Designing a minibinder against an IraD/Gp25-like protein

The target was a bacterial IraD/Gp25-like domain-containing protein, or possibly one domain of it: MTVHTWLGRGLRFPVRPDSSGAIGALSGLELVRQSIEAILDTEPGERVMLPAFGCGLRRYLMAPNTVTTRAALREAVTLALGQWEPRISVTNVAVTPGEDPSLVWIEIAYVLLADLRPDNLVYPFYLR

The starting design was a minibinder of 63 residues in three helices: QLSEAEAEEVEYLLREAIREIGIGSPQRKFRPAMERIARRFGLSAWEVYRYFRGVRLAMELEQ

Computed backbone of the complex, before any changes:
Amino acid sequence: MTVHTWLGRGLRFPVRPDSSGAIGALSGLELVRQSIEAILDTEPGERVMLPAFGCGLRRYLMAPNTVTTRAALREAVTLALGQWEPRISVTNVAVTPGEDPSLVWIEIAYVLLADLRPDNLVYPFYLR
Amino acid sequence: QLSEAEAEEVEYLLREAIREIGIGSPQRKFRPAMERIARRFGLSAWEVYRYFRGVRLAMELEQ
Repeated sequence: MTVHTWLGRGLRFPVRPDSSGAIGALSGLELVRQSIEAILDTEPGERVMLPAFGCGLRRYLMAPNTVTTRAALREAVTLALGQWEPRISVTNVAVTPGEDPSLVWIEIAYVLLADLRPDNLVYPFYLR
Repeated sequence: QLSEAEAEEVEYLLREAIREIGIGSPQRKFRPAMERIARRFGLSAWEVYRYFRGVRLAMELEQ
């Protein structure tokens, strides 16, 4: 059995061979979460095969942590997810300041279109 | 970088938070725990979020 250590720091992630159906259902939900994160993590141009892919959040690096910046982040996230993740319908995007003055939390509420299940993801982003 | 012992403690604290709040809860409910762990271990919220994602997935697969 291969033990995956998340970030190489002793976290264990055992692969369970006991339920391909349950693993499949979890994989579908987790694949959507991973896709959302990949869209947010990616600048357009980073993917050779799909240069338009991404959200472009890094253009806000060094921007002040203001209502205007957070509104721009909210709009960028909403547009990118609508464009690149067809398995969801985004119901709300909220960008709120964290405890660190340079941190924002991007909260995304969405519905999985396959079964109308609501889900939610928070994504930390440092402006500085 | 965290030592191996510190990484295990971060995983333990994240597992406790997920058990207490509920594995199916909206991720925003975990924000205060992630920020506390970031402060305690000198990590960015980004690093703690990465640990959280892995730990939550592991716990989902264990059910």

The site on the target spanned helices, strands and loops. Its helical part was largely charged, with E30, R33 and E37 alongside L26. Its strands presented the nonpolar and aromatic residues L103, W105, L121, V122, Y123, P124 and Y126, together with E107 and N120, and its loops contributed R9, V15 and E99, among others.

All structures and binding outcomes here were computed, and none was measured. Each step made substitutions in the best design so far, called the baseline, and was judged against it. The first baseline was the starting design, which the model could not place on the target with confidence.

Step 1. Per the model, binding after E60N moved neither up nor down relative to the baseline. The substitution exchanged a negative side chain in helix 3 for a shorter, neutral amide. The binder's placement was uncertain both before and after, so there were no contacts to interpret. E60 stayed.

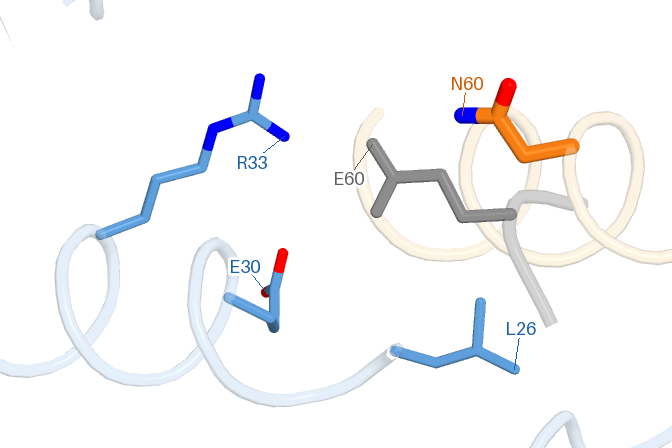
The binder's E60N substitution, with the old side chain in gray, the new one in orange, and target residues L26, E30 and R33 in blue. Only one of the repeated predictions is pictured each time, with dashes for its possible hydrogen bonds; the text counts only contacts that most of the models share.

Step 2. With R39E installed, the design was predicted to be about an equivalent binder. This reversed a charge in helix 2, but the binder still had no reliable position on the target, so the result said little about which charge suited that spot. R39 was retained.

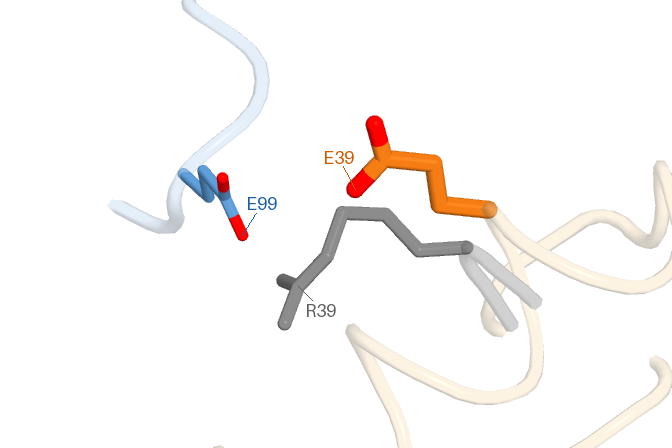
R39E on the binder, shown with target residue E99.

Step 3. For the L57G variant, predicted affinity stayed roughly level with the baseline. Glycine removed a nonpolar side chain from helix 3 and formed no consistent contact with the target. The starting design remained the baseline.

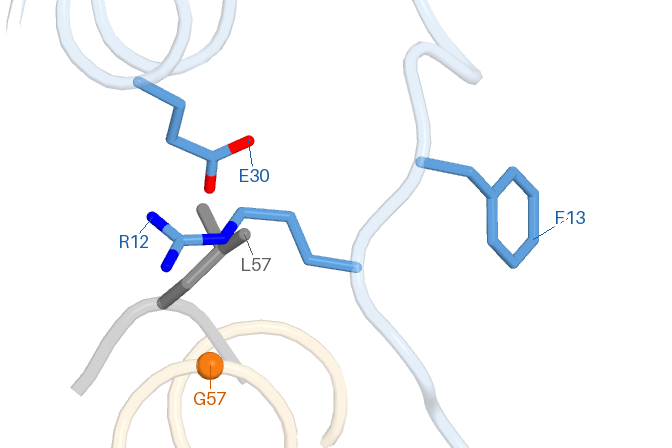
L57G on the binder, shown with target residues R12, F13 and E30.

Step 4. The E11D variant engaged the target, in the model, about as strongly as the baseline did. Aspartate kept the negative charge in helix 1 on a side chain shorter by one carbon, and it found no regular partner on the target. The substitution was dropped.

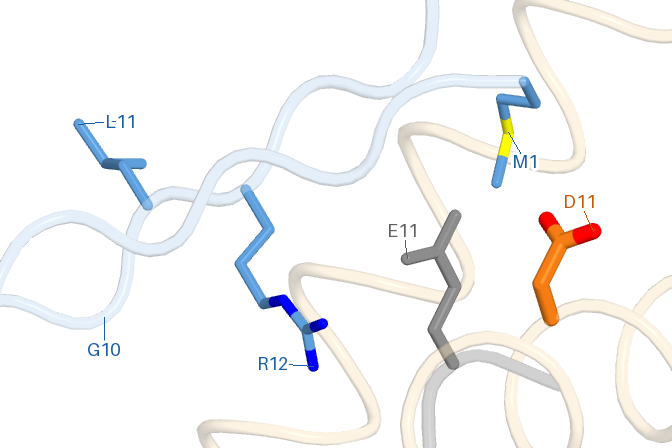
E11D on the binder, shown with target residues M1, G10, L11 and R12.

Step 5. After L57Y, modelled binding moved upward. The leucine version had lacked a dependable placement, whereas the tyrosine in helix 3 lay against target residues F13, L26 and E30. An aromatic ring with a polar tip plausibly suited this patch, where nonpolar side chains met a charged one, better than leucine or glycine had. L57Y entered the baseline.

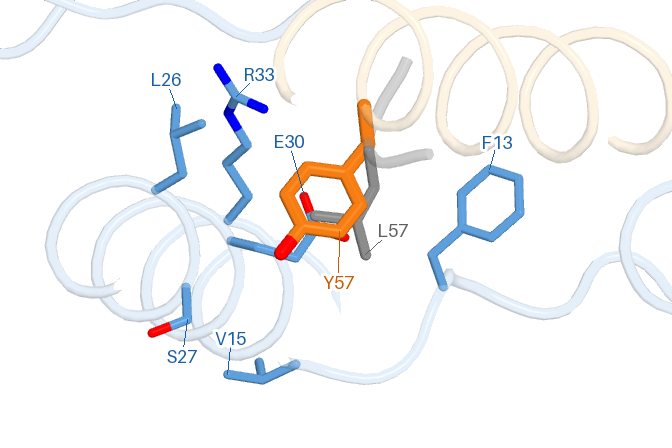
L57Y on the binder, shown with target residues F13, V15, L26, S27, E30 and R33.

Step 6. With Q27A installed, the design was predicted to be a far superior binder. The glutamine in helix 2 had hydrogen-bonded to the backbone of target N120 and V122. Alanine gave up those side-chain bonds but kept the bond from its own backbone to target N120, and it still rested on target L121 and V122. Elsewhere, binder R53 gained packing against target E37. A small, helix-favoring residue may have let the binder sit more snugly on the strand, outweighing the lost hydrogen bonds. Q27A was carried forward.

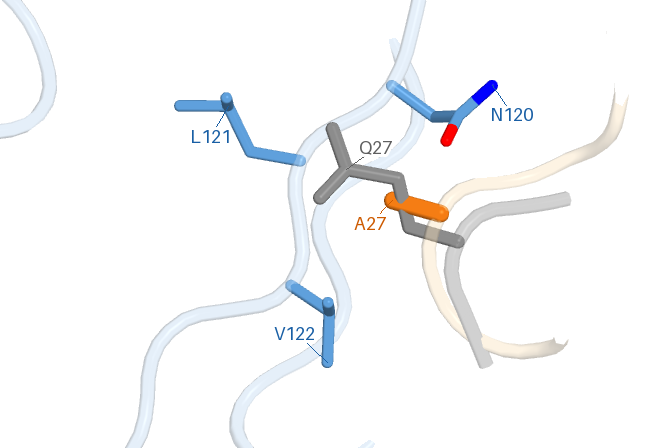
Q27A on the binder, shown with target residues N120, L121 and V122.

Step 7. For the E11Q variant, computed affinity stayed about level. The glutamate in helix 1 had touched target V3, while the neutral glutamine held no lasting contact, and binder Y57 also lost its contact with target F13. Neither contact appeared to contribute much. The baseline kept E11.

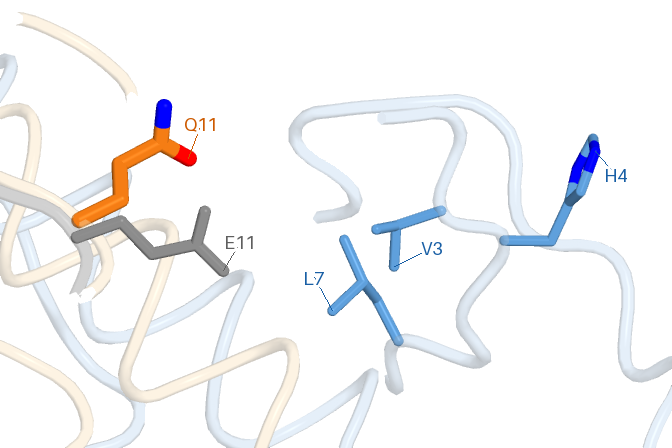
E11Q on the binder, shown with target residues V3, H4 and L7.

Step 8. The A58Y variant was predicted to engage the target less strongly than the baseline did. The alanine in helix 3 had only grazed target F13, and the much larger tyrosine did no more than brush target R12 and F13. The ring apparently added bulk without finding a surface to settle on, although the contacts showed no clear cause for the loss. A58 stayed.

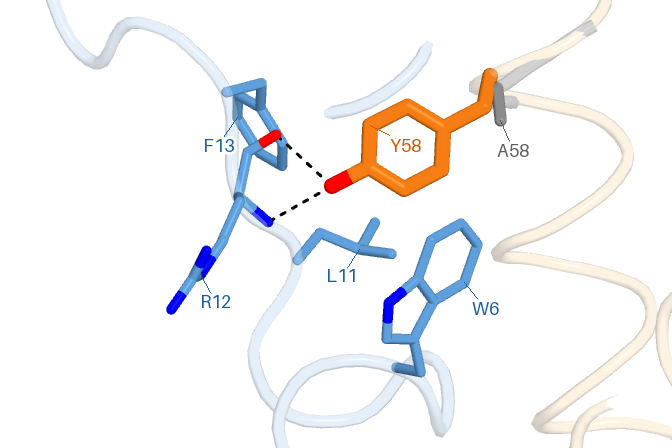
A58Y on the binder, shown with target residues W6, L11, R12 and F13.

Step 9. Per the model, binding after S44I moved sharply downward. Serine and isoleucine both lay against target Y126, so the contacts did not explain the drop. Binder position 44 sat in the loop just before helix 3. Serine often caps the start of a helix, which a branched, nonpolar side chain cannot do, so the substitution may have disturbed the binder's local shape. S44 was retained.

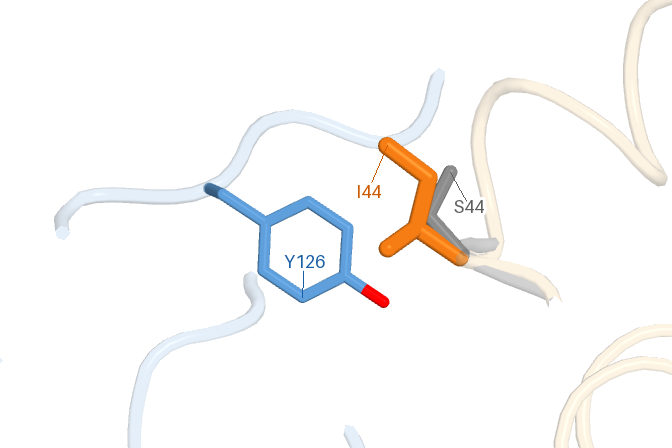
S44I on the binder, shown with target residue Y126.

Step 10. With S25A installed, the model rated the design a superior binder. Neither serine nor alanine made a persistent target contact from this loop ahead of helix 2. Any benefit was presumably indirect, perhaps through the conformation of the loop. S25A joined the baseline.

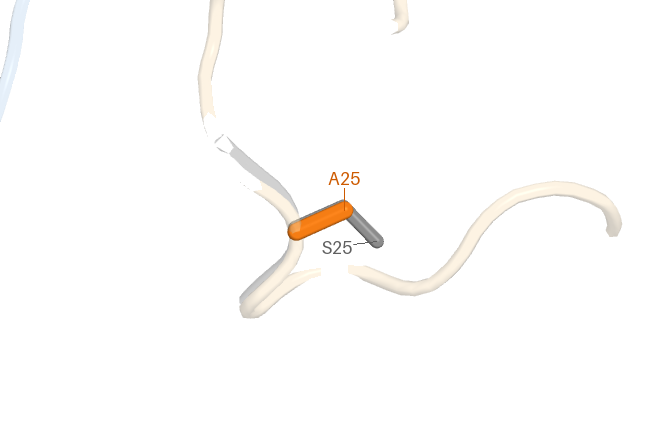
S25A on the binder, with no target residue near enough to be drawn.

Step 11. For the E35D variant, predicted affinity fell. From helix 2, the glutamate had hydrogen-bonded to target W105 and to the backbone of target E99, while packing against both and against target L103. Aspartate kept only the contact with E99 and the unfavorable closeness of their negative charges. Binder Y49 gained contacts with target V122 and Y123, and binder R53 lost its packing on target E37. Since the charge was unchanged, the likely problem was reach, with aspartate too short to make the hydrogen bonds. E35 stayed.

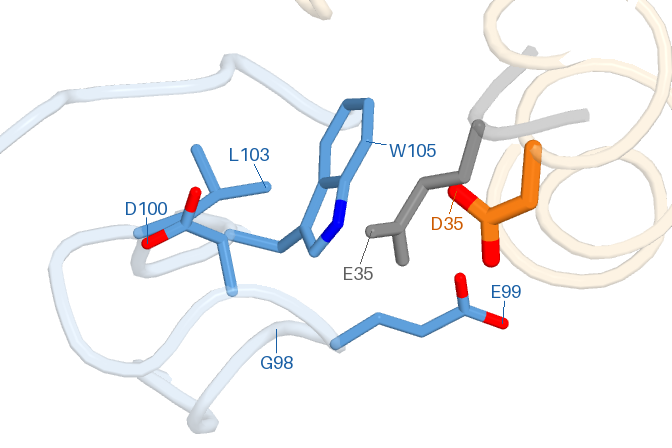
E35D on the binder, shown with target residues G98, E99, D100, L103 and W105.

Step 12. The Y57W variant engaged the target less strongly in the model than the baseline did. Tryptophan still met target L26 and E30 but exchanged target F13 for S27. Binder E60 also lost contact with target L26, and binder E35 with target L103. The larger ring may have nudged the binder out of its fit, suggesting that this patch had a preferred size of aromatic residue. Y57 was retained.

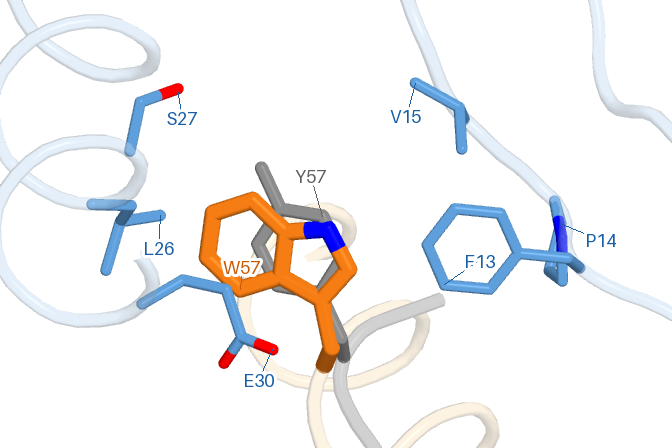
Y57W on the binder, shown with target residues F13, P14, V15, L26, S27 and E30.

Step 13. After P26M+R31W, modelled binding moved steeply downward. Binder P26, in the loop before helix 2, had only skimmed target N120. Binder R31, within that helix, had hydrogen-bonded to target T96 and the backbone of P97, lain across target W105 and V122, and formed a salt bridge with target E107. The variant could no longer be placed reliably. The loss of proline's rigidity, the bulk of tryptophan, or both could have been responsible, and the pair did not separate them. Neither was kept.

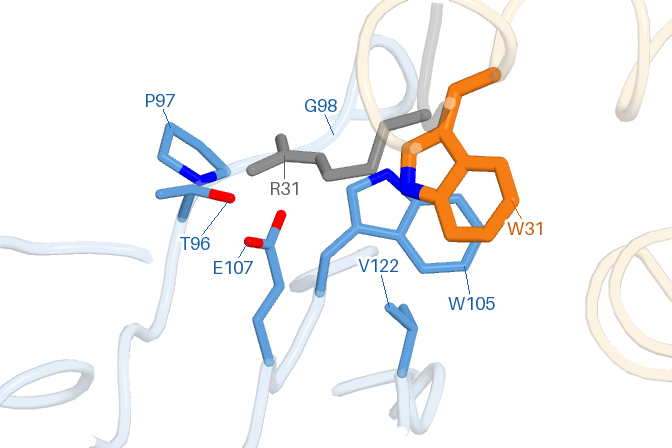
R31W on the binder, shown with target residues T96, P97, G98, W105, E107 and V122.

Step 14. With R53P installed, the design was predicted to be a far inferior binder. The arginine had formed salt bridges with target E30 and E37 and packed against target R33 and E37. With proline, the model found no trustworthy arrangement of the complex. Proline removed the charge and, lacking a backbone NH, probably disrupted helix 3 as well, so the salt bridges alone could not be blamed. R53 stayed.

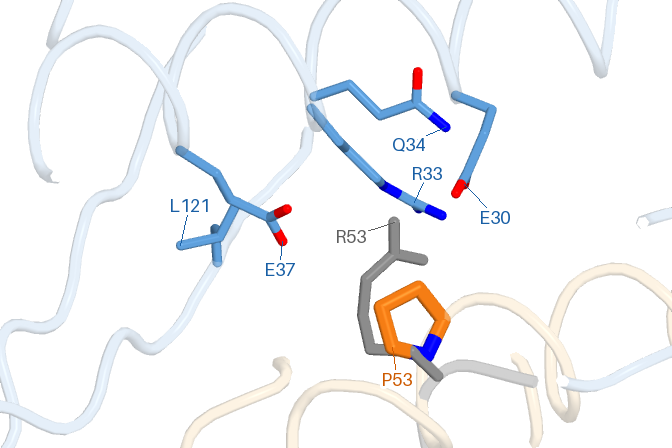
R53P on the binder, shown with target residues E30, R33, Q34, E37 and L121.

Step 15. For the Y51H variant, expected affinity stayed about level. The tyrosine in helix 3 had leaned on target H4, whereas histidine had no stable partner. Meanwhile, binder W46 gained contacts with target Y123 and P124. These changes may have offset each other, or each may have mattered little. The baseline kept Y51.

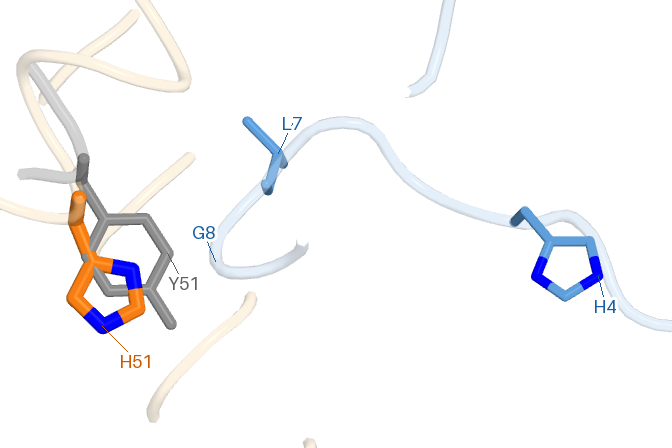
Y51H on the binder, shown with target residues H4, L7 and G8.

Step 16. The R56H variant was computed to engage the target more strongly than the baseline did. The arginine in helix 3 had held a positive charge near target R33, while the shorter, mostly neutral histidine made no sustained contact. Relief of that repulsion was a plausible cause, though other contacts changed too. Binder W46 and Y49 gained packing on target Y123, and binder E35 lost it on target L103. Binder R53 lost packing on target E37 and came near the like charge of target R12. R56H was carried forward.

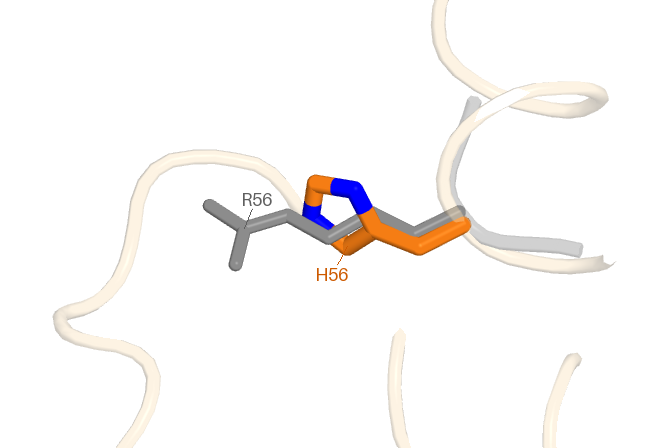
R56H on the binder, with no target residue near enough to be drawn.

Step 17. Per the model, binding after I23V+R31I moved upward. Binder position 23, in a loop, had no consistent target contact in either form. In helix 2, isoleucine preserved the packing on target W105 and V122 but gave up arginine's hydrogen bond to target T96 and salt bridge to target E107. Binder R28 paired with E107 instead, and binder Y49 gained a hydrogen bond to the backbone of target V122. Binder E11 left target V3 and formed a salt bridge with target R9, while binder R53 was no longer near target R12. A compact nonpolar residue at position 31 may have suited the strand surface, but neither substitution was tested alone, so the credit belonged to the pair. Both entered the baseline.

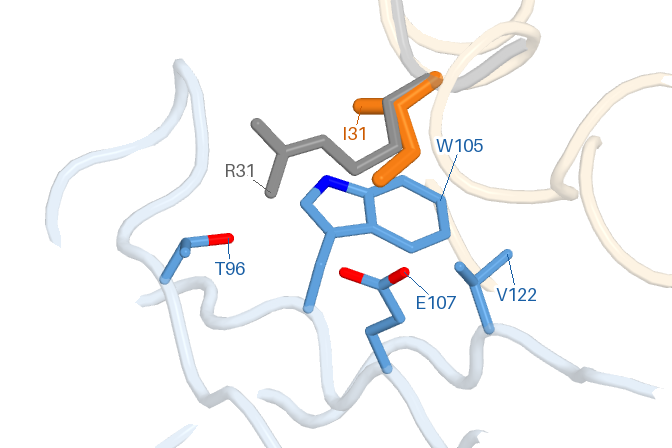
R31I on the binder, shown with target residues T96, W105, E107 and V122.

Step 18. With R53K installed, the design was predicted to be a roughly equivalent binder. Arginine had formed salt bridges with target E30 and E37 and rested against target R33 and L121. Lysine engaged only E37, through packing and a salt bridge. The binder also shifted on the target, and its Y51 lost contact with target R9. A helix-compatible positive residue reaching E37 seemed sufficient, perhaps because leaving the like-charged R33 offset the lost contacts. R53 stayed.

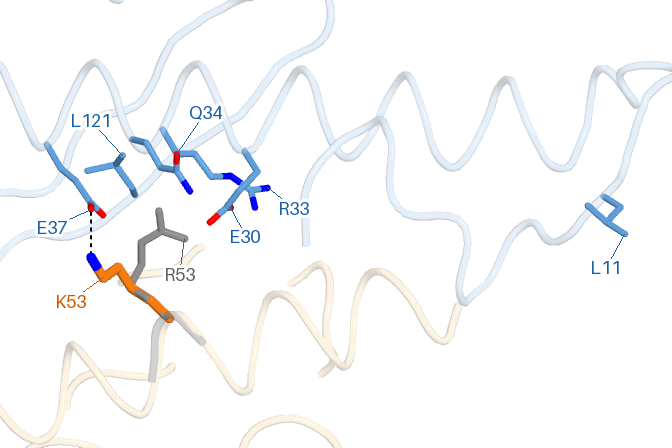
R53K on the binder, shown with target residues L11, E30, R33, Q34, E37 and L121.

The best design overall came from step 17 and carried I23V+S25A+Q27A+R31I+R56H+L57Y. It had a confidently modelled interface and was predicted to bind far better than the starting design.

Its sequence was: QLSEAEAEEVEYLLREAIREIGVGAPARKFIPAMERIARRFGLSAWEVYRYFRGVHYAMELEQ

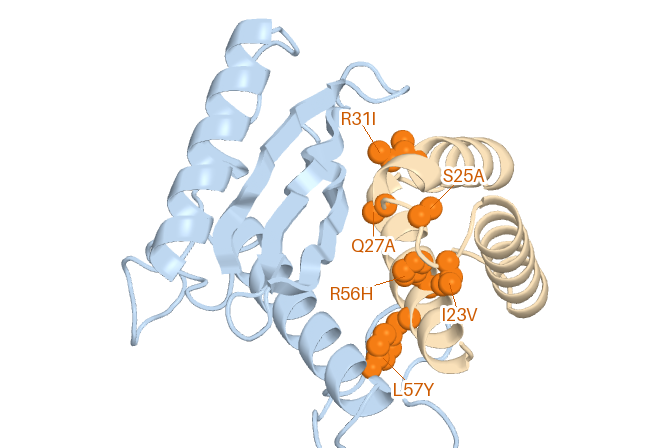
The whole final complex, with the target in pale blue, the binder in pale orange, and side chains that differ from the start as orange spheres.

Along the target's strands, the predictions favored compact nonpolar side chains on binder helix 2. Binder A27 sat on target L121 and V122, I31 (adopted together with V23) covered target W105 and V122, and M34 also met target W105. Binder position 35 favored glutamate, long enough to hydrogen-bond to target W105 and the backbone of E99. Binder R28 and R39 added salt bridges to target E107 and E99, respectively. Binder S44, A45, W46 and Y49 continued the interface over target Y123, P124 and Y126, although of these only S44 was varied.

Along the target's helical part, the predictions favored arginine or lysine at binder position 53, within reach of target E37, and tyrosine at binder position 57, against target V15, L26 and E30. Binder E60 and L61 also met target L26, with E60 pairing with target R33. At binder position 56, histidine was preferred to an arginine close to that same R33, and alanine was preferred to serine at binder loop position 25.

The predictions argued against glutamine at binder position 27, a shortened acid at 35, isoleucine at 44, proline at 53, tryptophan at 57, tyrosine at 58, and the P26M+R31W pair. Overall, they favored side chains sized to their patch of the target and charges matched to their neighbors, on a binder whose helices and turns were left intact.